The binder covers a surface of Peptidase S1 from Alphaproteobacteria, possibly one domain of the protein, where several loops meet the adjoining strands. The patch mixes aromatic and aliphatic side chains with charged groups and exposed backbone. All structures and effects described here are predictions, and none rests on a binding measurement.

Target sequence: MACPDYRLYGTEYSFSGQQAYQAIGFPVAAGGSSRLSSCGIRFLSDTGDGYVTQAPDFTFTINKLSGYQLEFRVESECDAVLVINTGDANWYYDDDDAGNIDPQIRLTRPSEGIYDVWIGTYDGKTCSARLIVETF

Starting binder, a minibinder of 64 residues: QFTFPGAEDNEEFRRELRELVDEYRTGGMSRIEFQKLFKALAYAHYGPPPNFDLDDIIEAVEAA

This is the structural model for those sequences.
Amino acid sequence: MACPDYRLYGTEYSFSGQQAYQAIGFPVAAGGSSRLSSCGIRFLSDTGDGYVTQAPDFTFTINKLSGYQLEFRVESECDAVLVINTGDANWYYDDDDAGNIDPQIRLTRPSEGIYDVWIGTYDGKTCSARLIVETF
Amino acid sequence: QFTFPGAEDNEEFRRELRELVDEYRTGGMSRIEFQKLFKALAYAHYGPPPNFDLDDIIEAVEAA
Repeated sequence: MACPDYRLYGTEYSFSGQQAYQAIGFPVAAGGSSRLSSCGIRFLSDTGDGYVTQAPDFTFTINKLSGYQLEFRVESECDAVLVINTGDANWYYDDDDAGNIDPQIRLTRPSEGIYDVWIGTYDGKTCSARLIVETF
Repeated sequence: QFTFPGAEDNEEFRRELRELVDEYRTGGMSRIEFQKLFKALAYAHYGPPPNFDLDDIIEAVEAA
């Protein structure tokens, strides 16, 4: 069984903190067959579950982040999950808790560099989603 | 101090990381290249790696 693997590349995009100030949207199919809880990943915010692909959906290179907060969020009609691995190899996760329908991760001191992002589903079904990347 | 799990007992990881840090500090690679190599090195030793503070790791390696 495969696990999320940041050595693989997702669709590559490069932009600055200033460019993301107007929010950038990326259509994506949320899903995958790799179960997060089977992979031994320790997320900074939570122990999380859900299904993602092995390769990231996106591999971002983001520069000029000094003075910005950086937010990733997912808009979808399903129980989506959001997973990020940063250039410092740190893992972040958010899902759609009871009462909330959209995952969101905000980094208050984002490092410049690589952001590998997976958009999955809690139940393993596939659904249409939109990833929003925005600085503040 | 070098405080992420298993690092103090992993002499090969520390040696490889010091070499990588030395090349980065001498201008031999960009930050993006360093991140790619660091993430690959961490994955090779730990799989999904423990969380790090990369700046602390660099300082600890250089202080040794």

The binder's third helix supplies most of the starting contacts, running from target Glu112 and Ile114 past the Asn85 to Ala89 segment to Tyr6 and Arg7. The following binder loop reaches target Ile41, Arg42, Asn90 and Trp91, and the fourth helix touches target Asp88. Every mutation is made in the binder, on the best design so far.

## Trial 1: positions 43, 48 and 52

Histidine in place of Tyr43, isoleucine in place of Pro48 and tyrosine in place of Phe52 score below the starting design. No reliable complex emerges. Tyr43 originally lies against target Asp5, Tyr6 and Arg7, Pro48 meets target Ile41, and the Phe52 backbone hydrogen-bonds to target Asn90. Histidine's smaller ring may cover its site less well.

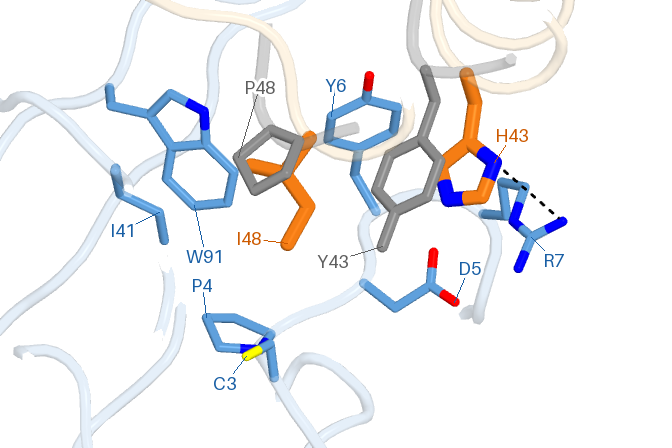
Histidine in place of Tyr43 and isoleucine in place of Pro48 near target Tyr6, Arg7 and Ile41, with old side chains gray, new ones orange and target residues blue. Here and below, any dashes link polar atoms that lie close in one sampled model; the description keeps to bonds found in a majority of the models.

## Trial 2: positions 32, 43 and 54

Lysine in place of Ile32, histidine in place of Tyr43 and methionine in place of Leu54 are predicted to bind far worse, with no dependable pose. Ile32 normally rests on target Thr61, Gly113 and Ile114, a largely nonpolar site that may suit a charge poorly. Leu54's contact with target Asp88 could also suffer.

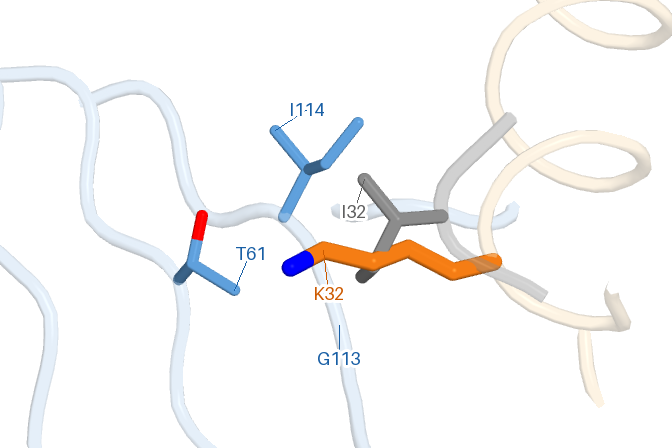
Lysine in place of Ile32, overlaid on the earlier pose beside target Thr61, Gly113 and Ile114.

## Trial 3: positions 38, 49 and 51

Tyrosine in place of Phe38, valine in place of Pro49 and alanine in place of Asn51 are expected to reduce affinity sharply. The binder's placement becomes uncertain. Phe38 and Pro49 originally touch target Asp88 and Tyr6, respectively. Asn51 hydrogen-bonds to the backbone of target Arg42 and Trp91, which alanine's methyl group cannot do.

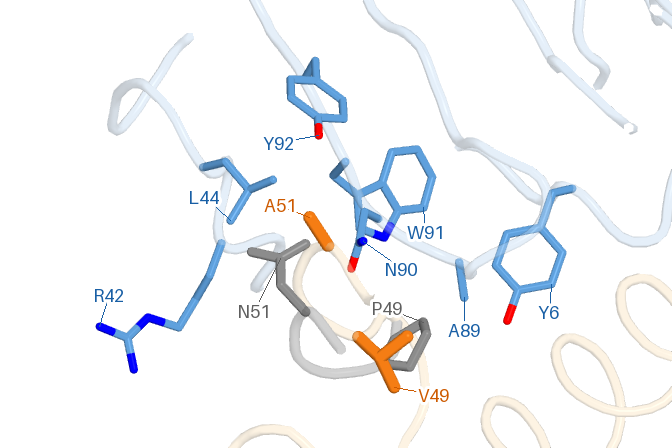
Alanine in place of Asn51 and valine in place of Pro49, overlaid on the earlier pose near target Tyr6, Arg42 and Trp91.

## Trial 4: positions 32, 38 and 52

Glutamate in place of Ile32, alanine in place of Phe38 and tryptophan in place of Phe52 are predicted to be deleterious. Without a trustworthy pose, the cause is open: the variant puts a charge where isoleucine meets target Ile114, removes the ring beside target Asp88 and enlarges a loop residue.

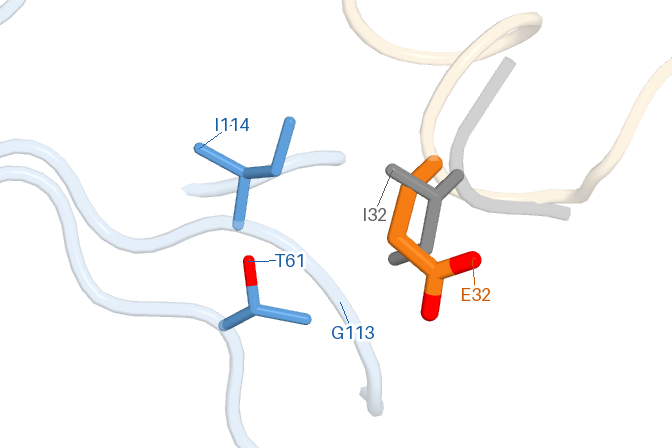
Glutamate in place of Ile32 near target Thr61, Gly113 and Ile114.

## Trial 5: positions 38 and 54

Histidine in place of Phe38 and valine in place of Leu54 score far below the starting design, and the docking is unresolved. Both original residues lean on target Asp88, so shrinking them together plausibly strips away nonpolar support for that loop.

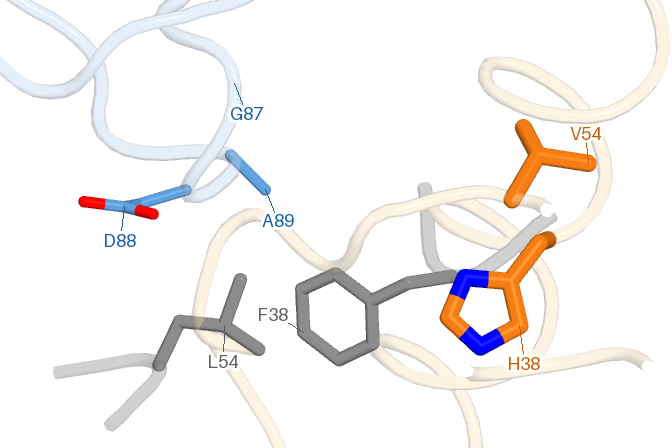
Histidine in place of Phe38 and valine in place of Leu54 near target Gly87, Asp88 and Ala89.

## Trial 6: positions 31, 43 and 50

Histidine in place of Arg31, isoleucine in place of Tyr43 and leucine in place of Pro50 are predicted to weaken binding greatly. No convincing complex forms. Arg31 originally hydrogen-bonds to the backbone of target Glu112, while Pro50 only grazes target Ala89. Branched isoleucine may be a poor substitute for the flat ring against target Tyr6 and Arg7.

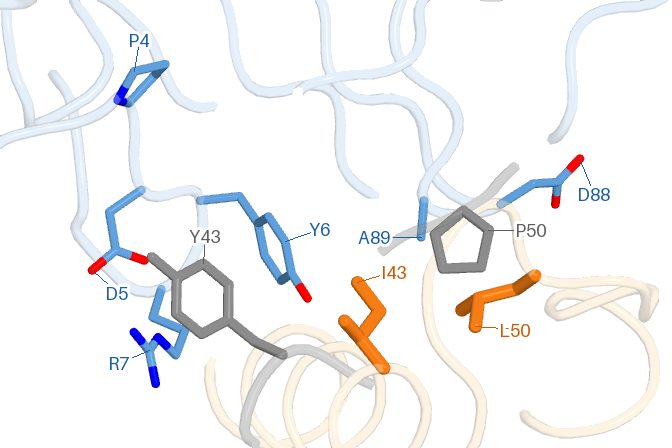
Isoleucine in place of Tyr43 and leucine in place of Pro50 near target Tyr6, Arg7 and Ala89.

## Trial 7: positions 26 and 49

Alanine in place of Thr26 and glycine in place of Pro49 are predicted to bind far better, and both are carried forward. Position 26, in the second helix, makes no lasting target contact before or after. Position 49 exchanges packing on target Tyr6 for a backbone-to-backbone hydrogen bond with target Arg42. Glycine has the amide hydrogen that proline lacks and more conformational freedom than proline or valine. It is the likelier contributor, although it is not tested alone.

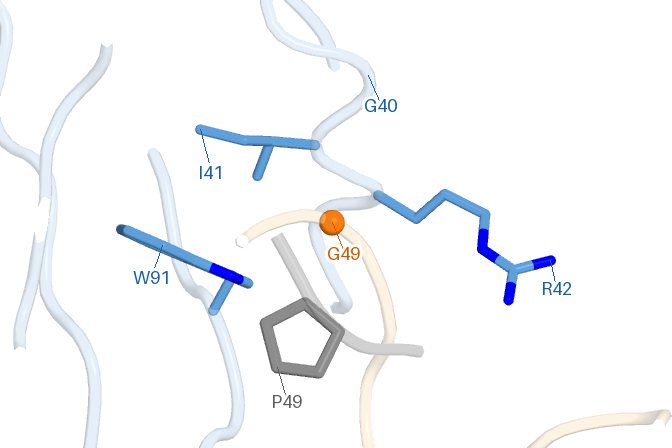
Glycine in place of Pro49 near target Ile41, Arg42 and Trp91, with the old binder overlaid on the new pose.

## Trial 8: positions 38, 50 and 51

Leucine in place of Phe38, arginine in place of Pro50 and aspartate in place of Asn51 score far below the best design so far. Arg50 gains a salt bridge and hydrogen bond with target Asp88, but Leu38 and Asp51 lose steady contact, and the binder shifts, pulling Ile32 off target Thr61 and Gly113. Aspartate lacks asparagine's side-chain hydrogen-bond donor, which may explain the lost links to the target backbone at Arg42 and Trp91.

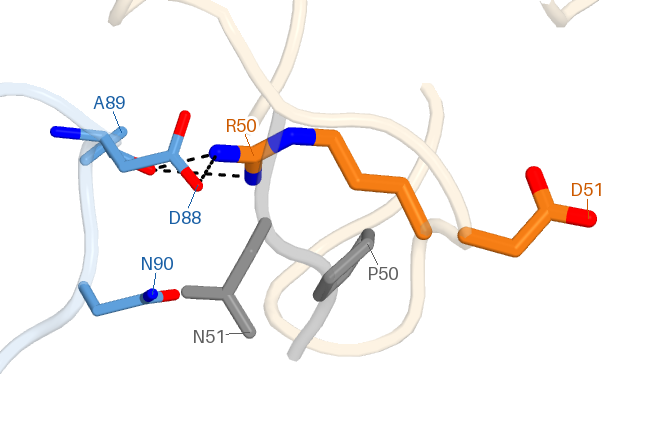
Aspartate in place of Asn51 and arginine in place of Pro50 near target Asp88, Ala89 and Asn90, with the old binder overlaid on the new pose.

## Trial 9: positions 31, 39 and 43

Glutamate in place of Arg31, glutamine in place of Lys39 and isoleucine in place of Tyr43 are expected to reduce affinity severely, leaving no credible pose. Lys39 normally hydrogen-bonds to target Tyr6, Asn85 and Thr86 and forms a salt bridge with target Asp116. Neutral glutamine cannot supply that charge, though the other mutations confound the comparison.

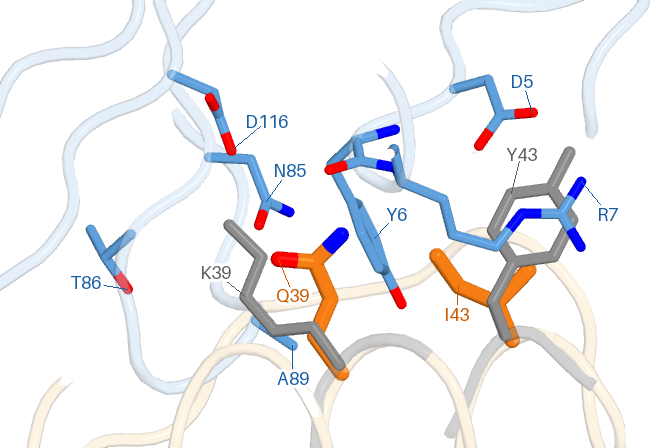
Glutamine in place of Lys39 and isoleucine in place of Tyr43, overlaid on the earlier pose near target Tyr6, Asn85 and Asp116.

## Trial 10: positions 36 and 43

Glutamine in place of Lys36 and leucine in place of Tyr43 are predicted to be strongly deleterious. Gln36 still touches target Ile114 but trades packing on target Tyr9 for a hydrogen bond to it. Leu43 retains target Tyr6 and Arg7 but loses Asp5. Thinner packing at either site, or the missing positive charge, could be responsible.

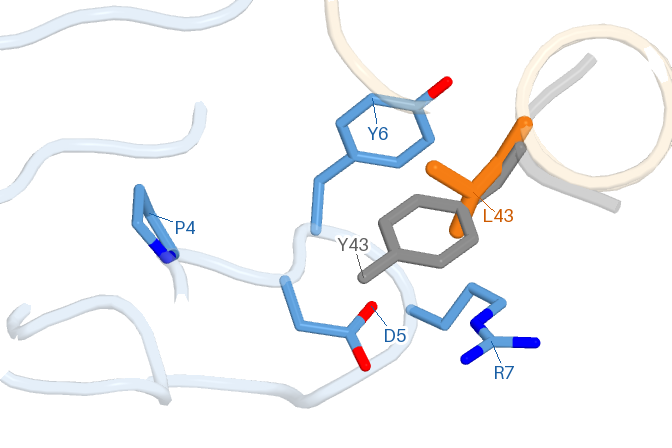
Leucine in place of Tyr43 beside target Asp5, Tyr6 and Arg7.

## Trial 11: positions 31, 36 and 39

Glutamate in place of Arg31, arginine in place of Lys36 and arginine in place of Lys39 are predicted to strengthen binding, and all are kept. Arg36 preserves the packing on target Tyr9 and Ile114 and adds hydrogen bonds to Tyr9 and the backbone of Tyr6. Arg39 keeps the salt bridge with target Asp116, though it loses lysine's hydrogen bonds in this model. Glu31 gives up the bond to target Glu112 and brings a like charge near it. The arginines, with their broad, donor-rich ends, may outweigh that apparent cost.

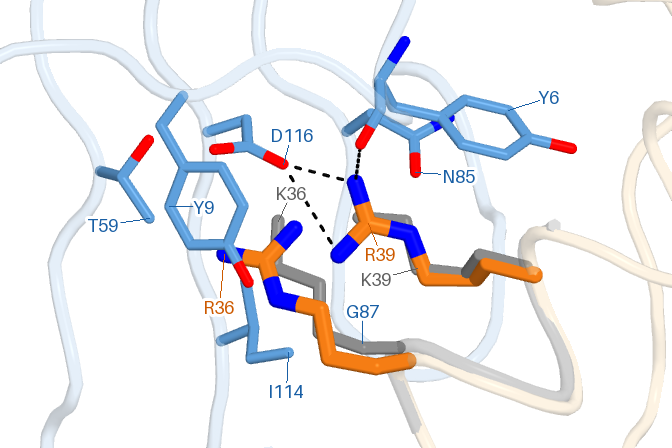
Arginine in place of both Lys36 and Lys39, near target Tyr6, Tyr9, Ile114 and Asp116.

## Trial 12: positions 14, 37 and 61

Methionine in place of Arg14, alanine in place of Leu37 and alanine in place of Val61 are predicted to be neutral and are not retained. None of these helical positions holds a target contact before or after. Elsewhere, binder Gln1 meets target Leu44 and the Arg39 backbone bonds to target Tyr6, without evident benefit.

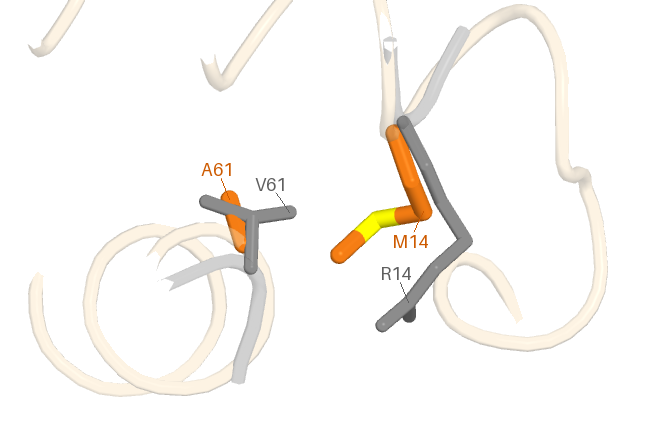
Methionine in place of Arg14 and alanine in place of Val61, with no target residue close enough to draw.

## Trial 13: positions 17, 22 and 44

Methionine in place of Leu17, alanine in place of Asp22 and asparagine in place of Ala44 are expected to enhance affinity, giving a new best design so far. Positions 17 and 22 remain off the interface, whereas Asn44, in the third helix, gains a hydrogen bond to target Arg7. Binder Phe38 also reaches target Ala89, while Arg39 leaves that residue and bonds to the backbone of target Asn85. The new amide is a plausible contributor, but its effect is not isolated.

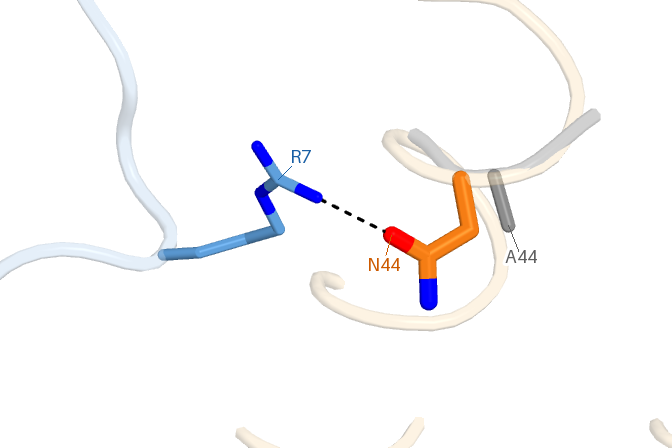
Asparagine in place of Ala44 beside target Arg7.

## Trial 14: positions 39 and 52

Glutamine in place of Arg39 and tryptophan in place of Phe52 are predicted to bind much worse, with no secure placement. As in trial 9, glutamine removes the positive partner of target Asp116. Tryptophan may also crowd the site where Phe52 rests on target Ala89.

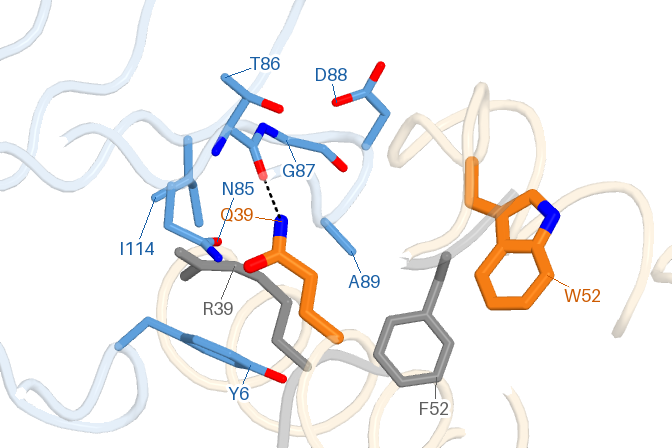
Glutamine in place of Arg39 and tryptophan in place of Phe52 near target Tyr6, Asn85 and Ala89.

## Trial 15: positions 43 and 51

Aspartate in place of Tyr43 and histidine in place of Asn51 score far below the best design so far. The pose is unreliable, but aspartate would replace a ring with a negative charge near target Asp5, and histidine may not match asparagine's hydrogen-bond geometry at target Arg42 and Trp91.

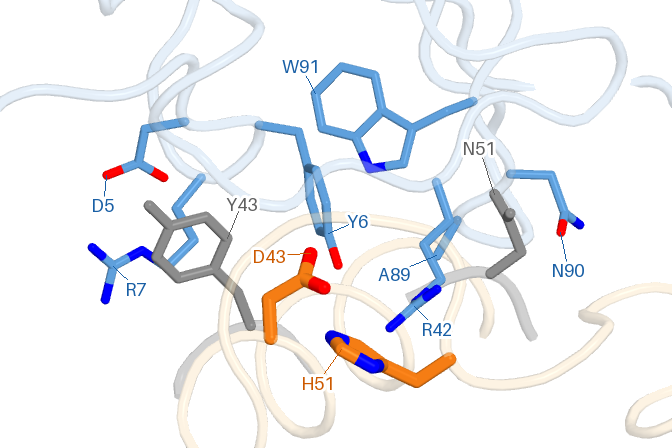
Aspartate in place of Tyr43 and histidine in place of Asn51, overlaid on the earlier pose near target Asp5, Arg42 and Trp91.

## Trial 16: positions 48 and 50

Tryptophan in place of Pro48 and methionine in place of Pro50 are predicted to weaken binding substantially, and no well-defined complex results. The Pro48 backbone normally hydrogen-bonds to target Trp91, while Pro50 only brushes the surface. These prolines may hold the loop in shape around Gly49.

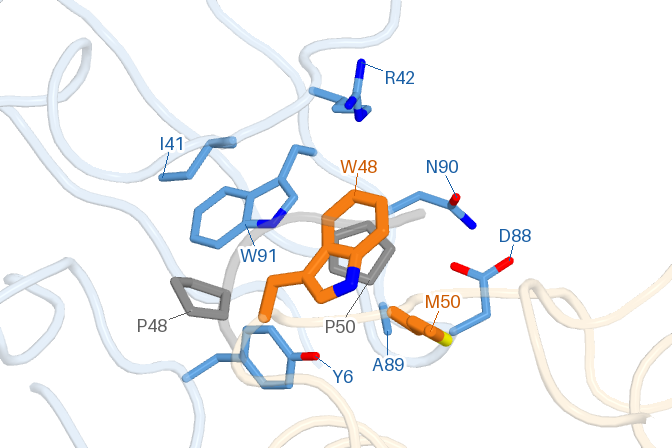
Tryptophan in place of Pro48 and methionine in place of Pro50, overlaid on the earlier pose near target Arg42, Ala89 and Trp91.

## Trial 17: positions 38, 40 and 43

Aspartate in place of Phe38, glutamine in place of Ala40 and histidine in place of Tyr43 are predicted to be highly deleterious, again without a dependable pose. Asp38 would face the like charge of target Asp88, Gln40 adds bulk where alanine skims target Arg7, and His43 offers less surface to target Tyr6.

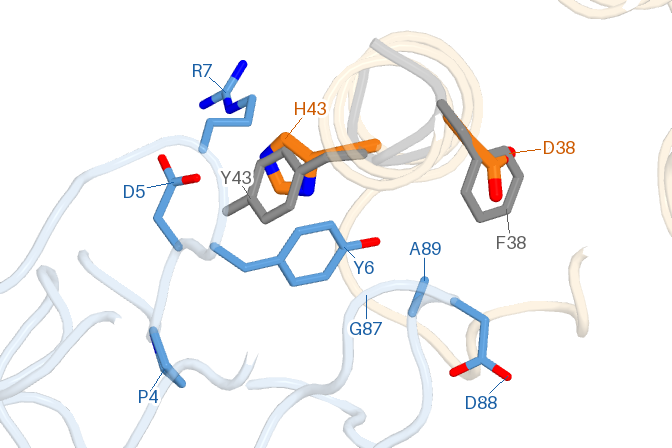
Histidine in place of Tyr43 and aspartate in place of Phe38, overlaid on the earlier pose near target Tyr6, Arg7 and Asp88.

## The overall best design

The design from trial 13, which includes the mutations of trials 7 and 11, is the overall best. It has a confidently modelled interface and is predicted to bind far better than the start.

Final sequence: QFTFPGAEDNEEFRREMRELVAEYRAGGMSEIEFQRLFRALAYNHYGPGPNFDLDDIIEAVEAA

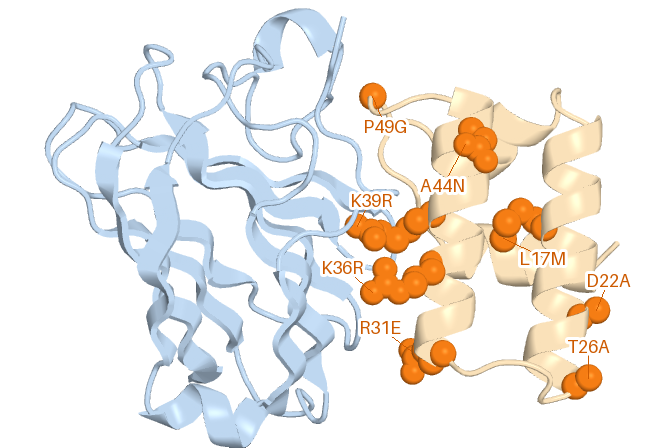
The final complex, with the target pale blue, the binder pale orange and side chains that differ from the start as orange spheres.

Because mutations are always combined, preferences at single positions remain inferences. Along the binder's third helix, the predictions favor a positive charge at position 39 to pair with target Asp116, and a long basic side chain at 36 against target Tyr9 and Ile114, with arginine at both in the best design. They favor nonpolar Ile32 against target Ile114, Phe38 and neighboring Leu54 against target Asp88, the ring of Tyr43 over target Asp5 to Arg7, and an amide at 44 for target Arg7. Gln35, never varied, hydrogen-bonds to the target backbone at Glu112 and Ile114.

In the binder's loop, the predictions favor Gly49 between two prolines, Asn51 bonding to the target backbone at Arg42 and Trp91, and Phe52 beside target Ala89 and Asn90. They argue against a charge at position 32, glutamine at 36 or 39, smaller side chains at 38 or 43, and bulkier residues in this loop.